The target is YybR, a putative helix-turn-helix transcriptional regulator from the PVC group of bacteria; the sequence shown may be one domain of it.

Target sequence: MKPRRSVCPVACTLDILGDKWTLLVVRDMLLGNTMFKEFMASPEGIATNILSDRLQRLVECGIAERFTPEDSNGKDAYRLTPKGKDLRPVILAMLKWGEKHVEGSEARLKK

The starting design is a 64-residue minibinder: SAEEYDRLERRFRDRTREMYAAGSSEAEIEAELRRIAAKYRDEFSDEELDFAVEFVAYMMKYIQ

Computed backbone of the complex, before any changes:
Amino acid sequence: MKPRRSVCPVACTLDILGDKWTLLVVRDMLLGNTMFKEFMASPEGIATNILSDRLQRLVECGIAERFTPEDSNGKDAYRLTPKGKDLRPVILAMLKWGEKHVEGSEARLKK
Amino acid sequence: SAEEYDRLERRFRDRTREMYAAGSSEAEIEAELRRIAAKYRDEFSDEELDFAVEFVAYMMKYIQ
Repeated sequence: MKPRRSVCPVACTLDILGDKWTLLVVRDMLLGNTMFKEFMASPEGIATNILSDRLQRLVECGIAERFTPEDSNGKDAYRLTPKGKDLRPVILAMLKWGEKHVEGSEARLKK
Repeated sequence: SAEEYDRLERRFRDRTREMYAAGSSEAEIEAELRRIAAKYRDEFSDEELDFAVEFVAYMMKYIQ
């Protein structure tokens, strides 16, 4: 893990979440997705190795956890911890800001 | 409790998916989620219920 750039909570948060993919994986978990294949189906087109790395990071930071659903044939699934669920207002704020200020960010029904 | 909130959120997500599949408008979906939320006033504050409706309605319109 890289040393902290600063003690600012925004900077510390970005050290964990500040890439193109991690918050999108969190978004998909908040929508009820749990399986690797579901995260791979996201419209942004995350690569397998990147998704694997981001899921590992989310688990290591205590934002997500692995579990094994009964109907998964032993495949691992991922869900947000209570710490991870505290990201709900962050995601909602980003969505509202993007909708208001970023051209071309309006509603899209699935990819 | 957090578990009860998660169950309510799942209920909202499932109902929202159902309504979009049936061709319901965003306004109809928000009204339905508010109707369901009213049944939980003894379990959650108005702020918690308002947030849950807003969060699900907003998130689902962009992803469905």

The site is mostly helical, with the target's nonpolar L30, L31, P89, I91, L92 and L95 lying among its charged R27, K85, R88, K96 and E99. The binder faces it mainly with helices 1 and 3. All structures and binding outcomes here are computational predictions, not observations. Each variant makes one change to the running best, initially the starting design.

## Variant 1: F55N

Problem: F55, on binder helix 3, rests against target L30, R88 and L92. Does F55N reduce the binder's predicted hold?

Solution: Yes, the predicted hold is greatly reduced, and F55 stays. The variant cannot be placed reliably on the target. A small polar amide probably cannot replace a ring among leucines.

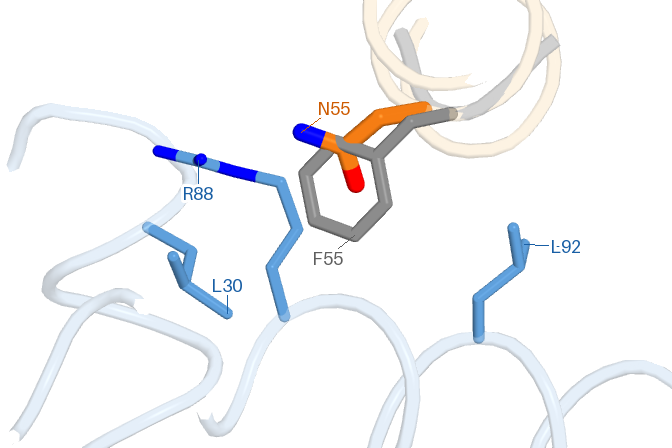
F55N is shown with the old side chain gray, the new one orange, and target L30, R88 and L92 blue. The close-ups each come from a single predicted structure, whose polar contacts are dashed; a bond that most other predictions lack is treated as absent in the text.

## Variant 2: Y58M

Problem: Y58, on binder helix 3, contacts target L92 and K96 and hydrogen-bonds to E99. Where does Y58M stand relative to the running best?

Solution: Ahead in predicted binding, so Y58M is carried forward. Methionine lies against target L92 and L95. A flexible nonpolar chain may fit these leucines well enough to outweigh the lost hydrogen bond.

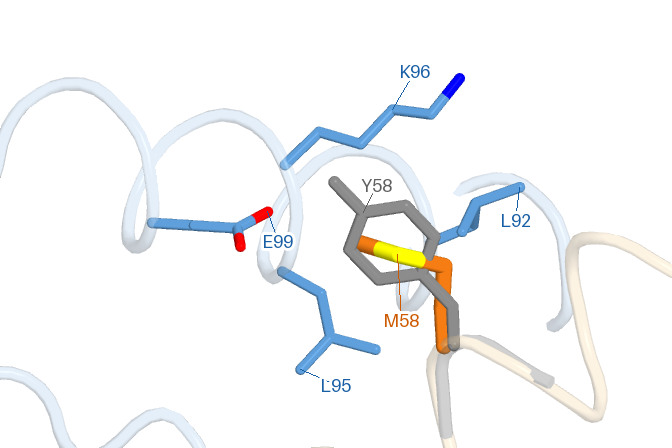
Y58M is shown with target L92, L95, K96 and E99.

## Variant 3: R13F

Problem: R13, on binder helix 1, touches target L31 and hydrogen-bonds to its backbone. If we introduce R13F, should we expect improvement?

Solution: Yes, improvement is expected, and R13F joins the running best. The ring meets target L30 and L31, and covering both leucines is probably worth more than the hydrogen bond. The gain comes even though binder F55 loses target L92 and binder M59 loses target I91.

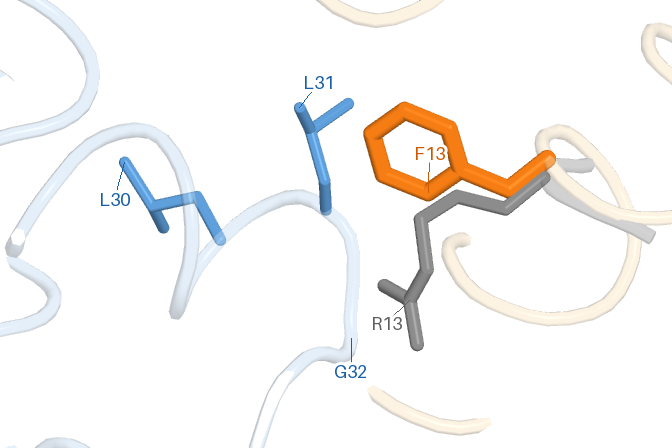
R13F is shown with target L30, L31 and G32.

## Variant 4: F51M

Problem: F51, on binder helix 3, sits against target R88, P89 and L92. Would skipping F51M mean missing a better binder?

Solution: No, predicted binding declines sharply, so F51 stays. Methionine keeps target P89 and L92 but misses R88, suggesting that a flat ring suits the arginine better. Farther away, binder Y62 parts from target E99, and binder I63 from target L31.

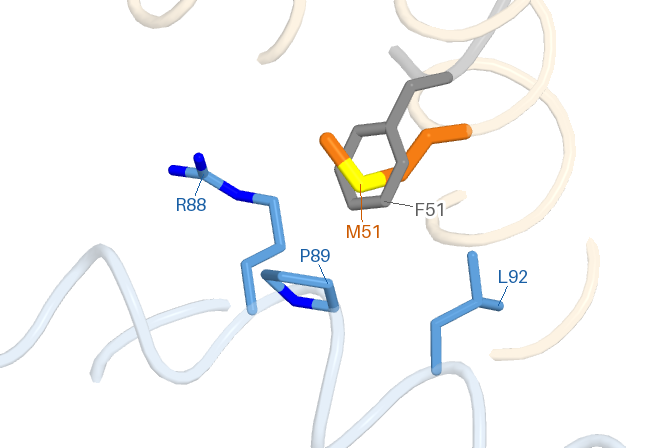
F51M is shown with target R88, P89 and L92.

## Variant 5: F13W

Problem: Binder F13 now covers target L30 and L31. Where does F13W land relative to the running best?

Solution: Below it in predicted binding, and F13 remains. Tryptophan reaches only target L31, while binder F55, Y62 and I63 lose packing against target I91, E99 and L31, respectively. The larger ring may disturb how the binder sits.

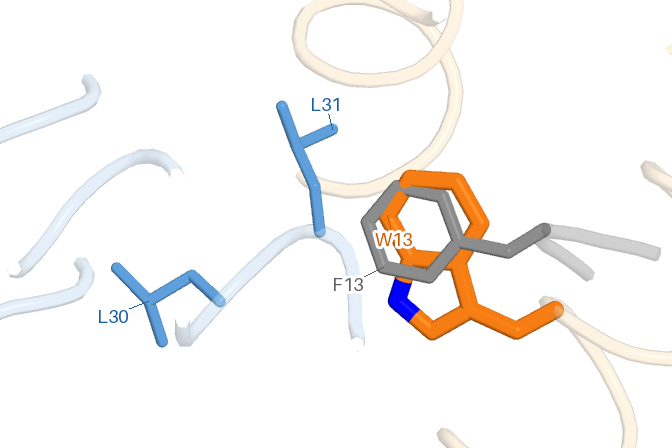
F13W is shown with target L30 and L31.

## Variant 6: F51N

Problem: Binder F51 spans target R88, P89 and L92. Does F51N improve predicted binding, or is it a liability?

Solution: It is a large predicted liability and is not kept. Asparagine makes no lasting contact with the target, and target I91 passes from binder F55 to binder M59. The amide is probably too short and polar for this patch.

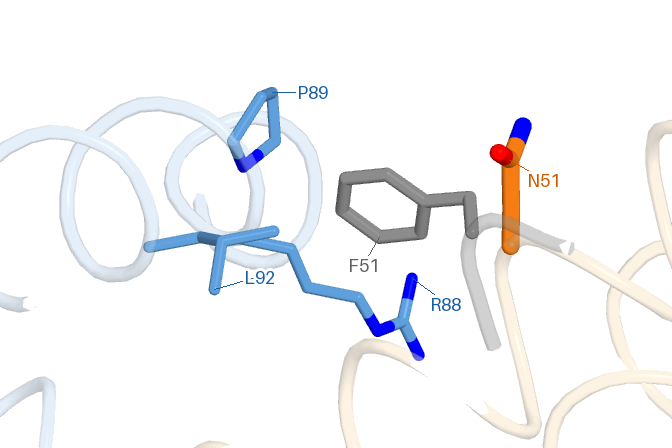
F51N is shown with target R88, P89 and L92.

## Variant 7: D6Y

Problem: D6, on binder helix 1, touches target K85 and forms salt bridges with both K85 and R88. Does D6Y loosen the modelled hold?

Solution: Yes, the modelled hold is much weaker, so D6 stays. Tyrosine lies against both target residues but forms neither salt bridge. Beside two positive side chains, packing appears to be a poor substitute for negative charge.

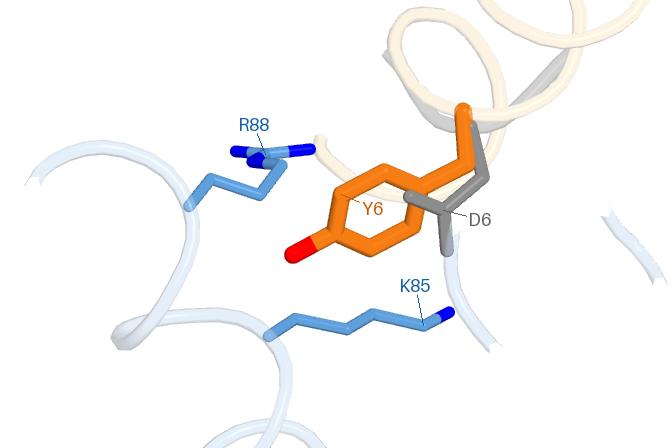
D6Y is shown with target K85 and R88.

## Variant 8: E9Q

Problem: E9, on binder helix 1, lies against target R88 and forms a salt bridge with it. Where does E9Q stand against the running best?

Solution: Far behind in predicted binding, and E9 is retained. Glutamine still touches target R88, with a hydrogen bond replacing the salt bridge. Since glutamine and glutamate are nearly the same shape, charge is the likely difference.

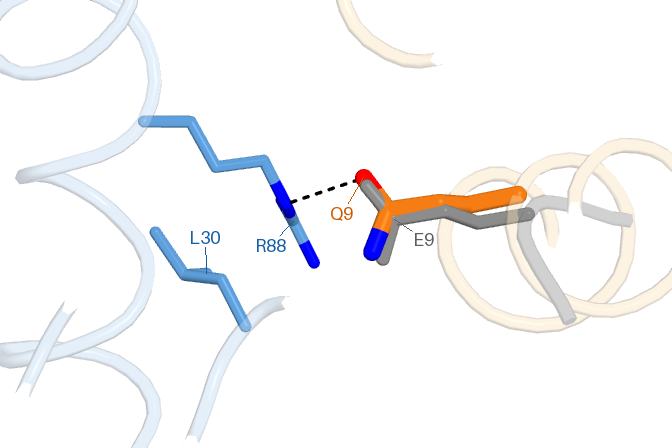
E9Q is shown with target L30 and R88.

## Variant 9: Y62Q

Problem: Y62, on binder helix 3, contacts target L95, E99 and E106, with a hydrogen bond to E99. Should we expect Y62Q to improve the binder?

Solution: No, expect no meaningful change, and the running best keeps Y62. Glutamine instead meets target R27 and L109. One set of contacts may roughly compensate for the other.

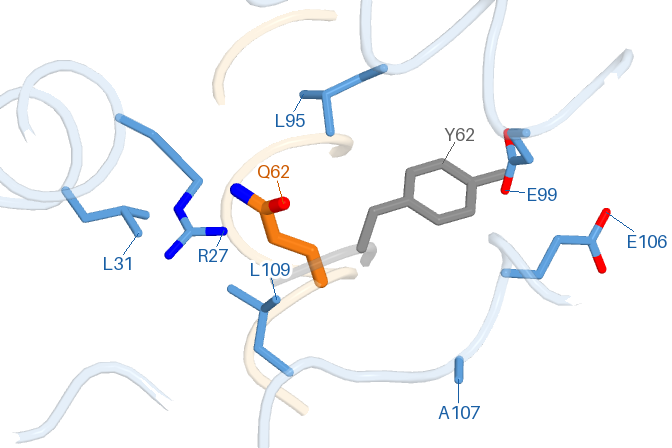
Y62Q is shown with target residues including R27, L95, E99, E106 and L109.

## Variant 10: F55Y

Problem: Binder F55 now nestles against target L30, R88 and I91. Would leaving out F55Y mean overlooking a better binder?

Solution: No, predicted binding falls steeply, so F55 stays. Tyrosine touches target R88 and L92 but neither L30 nor I91. Binder M59 trades target R27 for I91, and binder D6 loses its packing against target K85. The added hydroxyl probably fits poorly in this nonpolar spot.

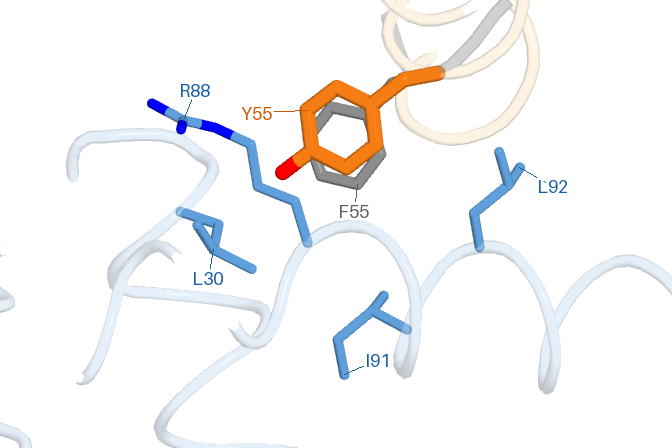
F55Y is shown with target L30, R88, I91 and L92.

## Variant 11: K61D

Problem: K61, on binder helix 3, forms a salt bridge with target E99. Where does K61D land relative to the running best?

Solution: Below it in computed binding, and K61 remains. Aspartate only grazes target L109 and K110. Reversing the charge removes the salt bridge and may also repel target E99.

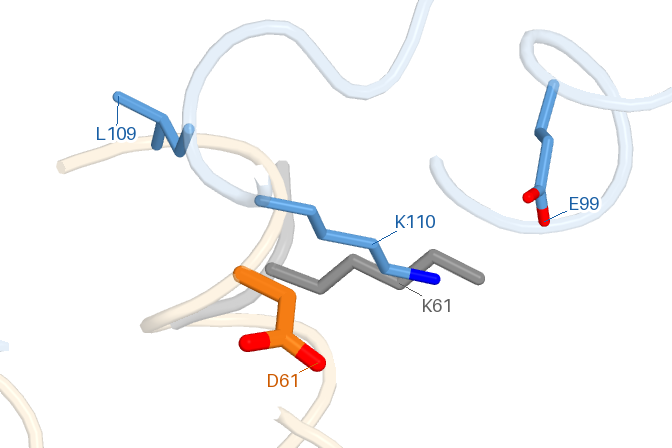
K61D is shown with target E99, L109 and K110.

## Variant 12: F55W

Problem: The ring of binder F55 meets target L30, R88 and I91. Does F55W help predicted binding, or is it a liability?

Solution: It is a severe predicted liability and is set aside. No dependable bound arrangement emerges, so there are no new contacts to interpret. Tryptophan may simply be too bulky for the space.

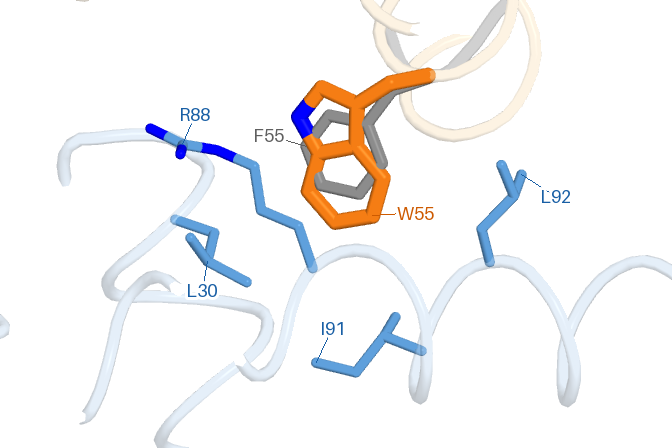
F55W is shown with target L30, R88, I91 and L92.

## Variant 13: F55M

Problem: F55M puts a flexible chain in place of the binder ring that touches target L30, R88 and I91. Does it reduce the predicted hold?

Solution: Yes, the predicted hold drops greatly, and F55 stays. Methionine contacts target R88 and L92, and the binder shifts position. Binder M59 and Y62 leave target L95, and binder K61 loses its salt bridge. New contacts, from binder M60 to target L109 and binder Y62 to target P43, apparently do not compensate.

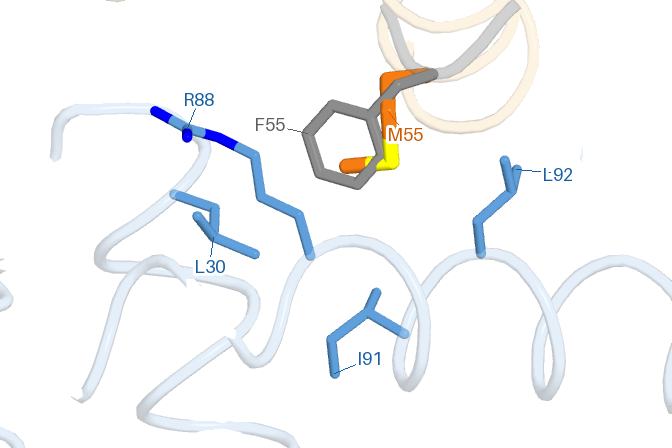
F55M is shown with target L30, R88, I91 and L92.

## Variant 14: I63N

Problem: I63, in the loop after binder helix 3, touches target R27 and L31. Where does I63N stand relative to the running best?

Solution: Ahead in predicted binding, so I63N is carried forward. Asparagine keeps both contacts and adds a hydrogen bond to target R27. Giving the arginine a polar partner without sacrificing packing probably explains the gain.

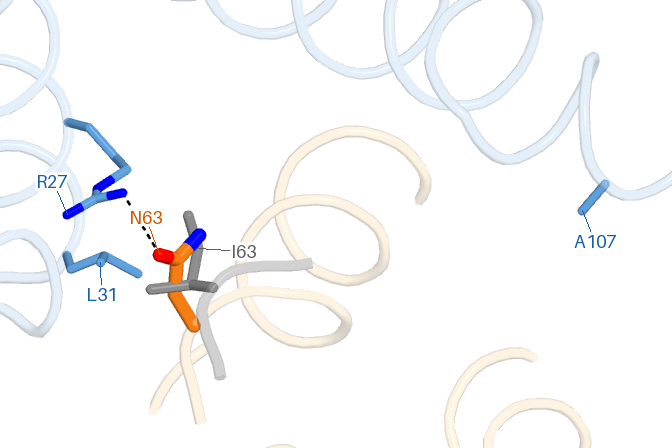
I63N is shown with target R27, L31 and A107.

## Variant 15: F55D

Problem: Binder F55 still rests against target L30, R88 and I91. If we introduce F55D, should we expect improvement?

Solution: No, expect a large decline, so F55 is retained. The variant has no trustworthy placement on the target. Although aspartate could in principle pair with target R88, losing the ring and putting a charge beside nonpolar residues probably costs much more.

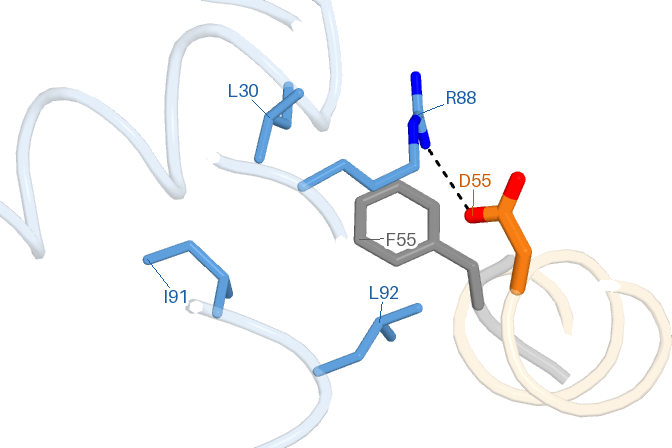
F55D is shown with target L30, R88, I91 and L92.

## Variant 16: F51I

Problem: Binder F51 lies across target R88, P89 and L92. Would passing over F51I mean missing a better binder?

Solution: No, predicted binding is far weaker, and F51 stays. Isoleucine holds no stable contact with the target, and target I91 again switches from binder F55 to binder M59. Nonpolar character seems insufficient without the ring's reach and shape.

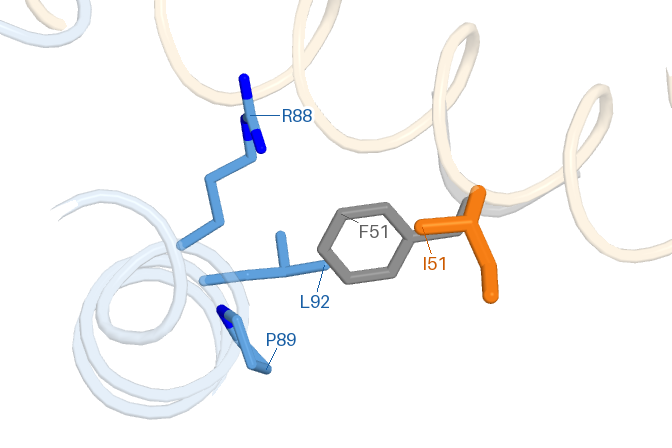
F51I is shown with target R88, P89 and L92.

## Variant 17: F55M with N63 present

Problem: In the binder carrying N63, F55 contacts target L30, R88 and I91. Where does F55M land relative to this running best?

Solution: Far below it in predicted binding, so F55 remains. Methionine touches target R88, I91 and L92 but misses L30. As with tyrosine, losing target L30 may matter, though the contacts alone hardly explain so large a drop.

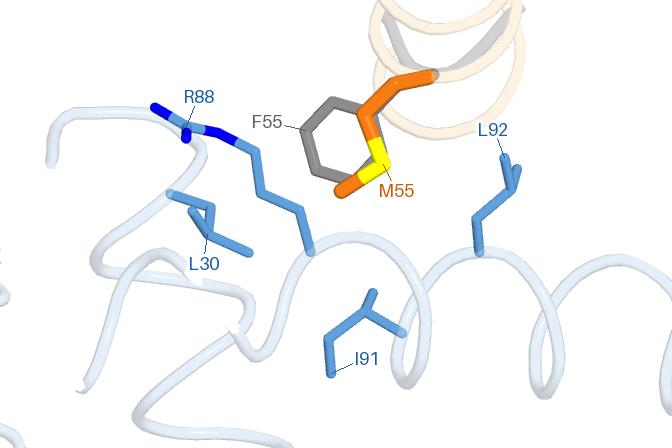
F55M is shown with target L30, R88, I91 and L92.

## Variant 18: D6W

Problem: Binder D6 rests on target K85 and pairs with the charges of K85 and R88. Does D6W improve predicted binding, or is it a liability?

Solution: It is a predicted liability, and D6 is kept. Tryptophan lies against target P82 and K85, but both salt bridges disappear. As with D6Y, the missing charge is the likely cause.

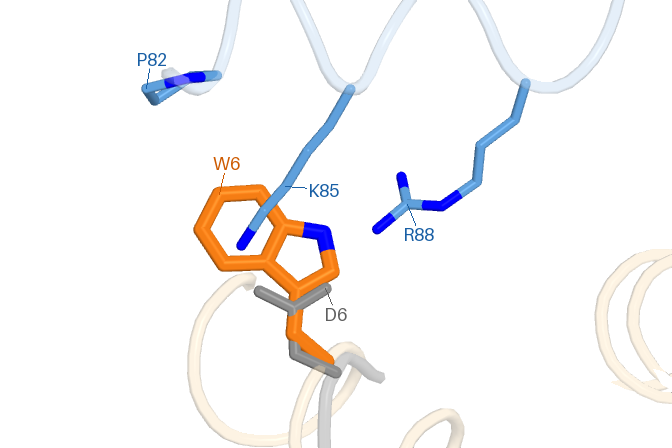
D6W is shown with target P82, K85 and R88.

## The overall best design

The best design carries R13F/Y58M/I63N and is predicted to bind far better than the start.

Final sequence: SAEEYDRLERRFFDRTREMYAAGSSEAEIEAELRRIAAKYRDEFSDEELDFAVEFVAMMMKYNQ

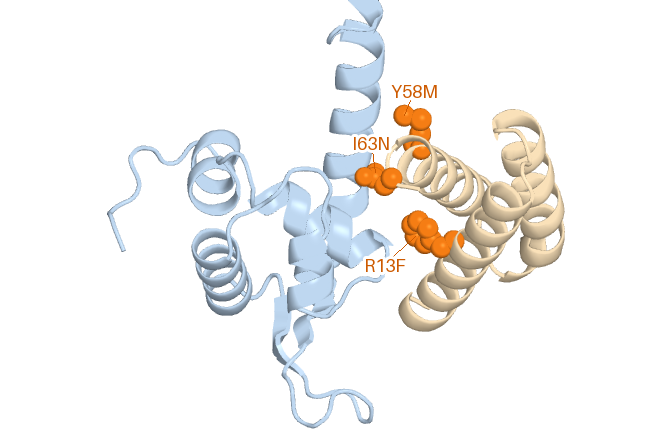
The final complex is shown with the target pale blue, the binder pale orange, and side chains that differ from the start as orange spheres.

## What this target wants from a binder

The predictions favor a core of two phenylalanines on binder helix 3: F51 against target R88, P89 and L92, and F55 against target L30, R88 and I91. Every replacement tried at either position is predicted to be far worse, including other aromatic rings at 55. Around this core, they favor nonpolar side chains on the target's leucines, with phenylalanine at binder position 13 against target L31 and methionine at 58 against target L92 and L95.

At the edges, the predictions favor complementary charges and hydrogen bonds. Binder D6 pairs with target K85 and R88, binder E9 with target R88, and binder K61 with target E99, while binder N63 hydrogen-bonds to target R27. Binder position 62 accepts tyrosine or glutamine about equally.

The changes to avoid, by these predictions, are replacing either core phenylalanine, enlarging binder F13 to tryptophan, and neutralizing or reversing the charges at binder positions 6, 9 and 61.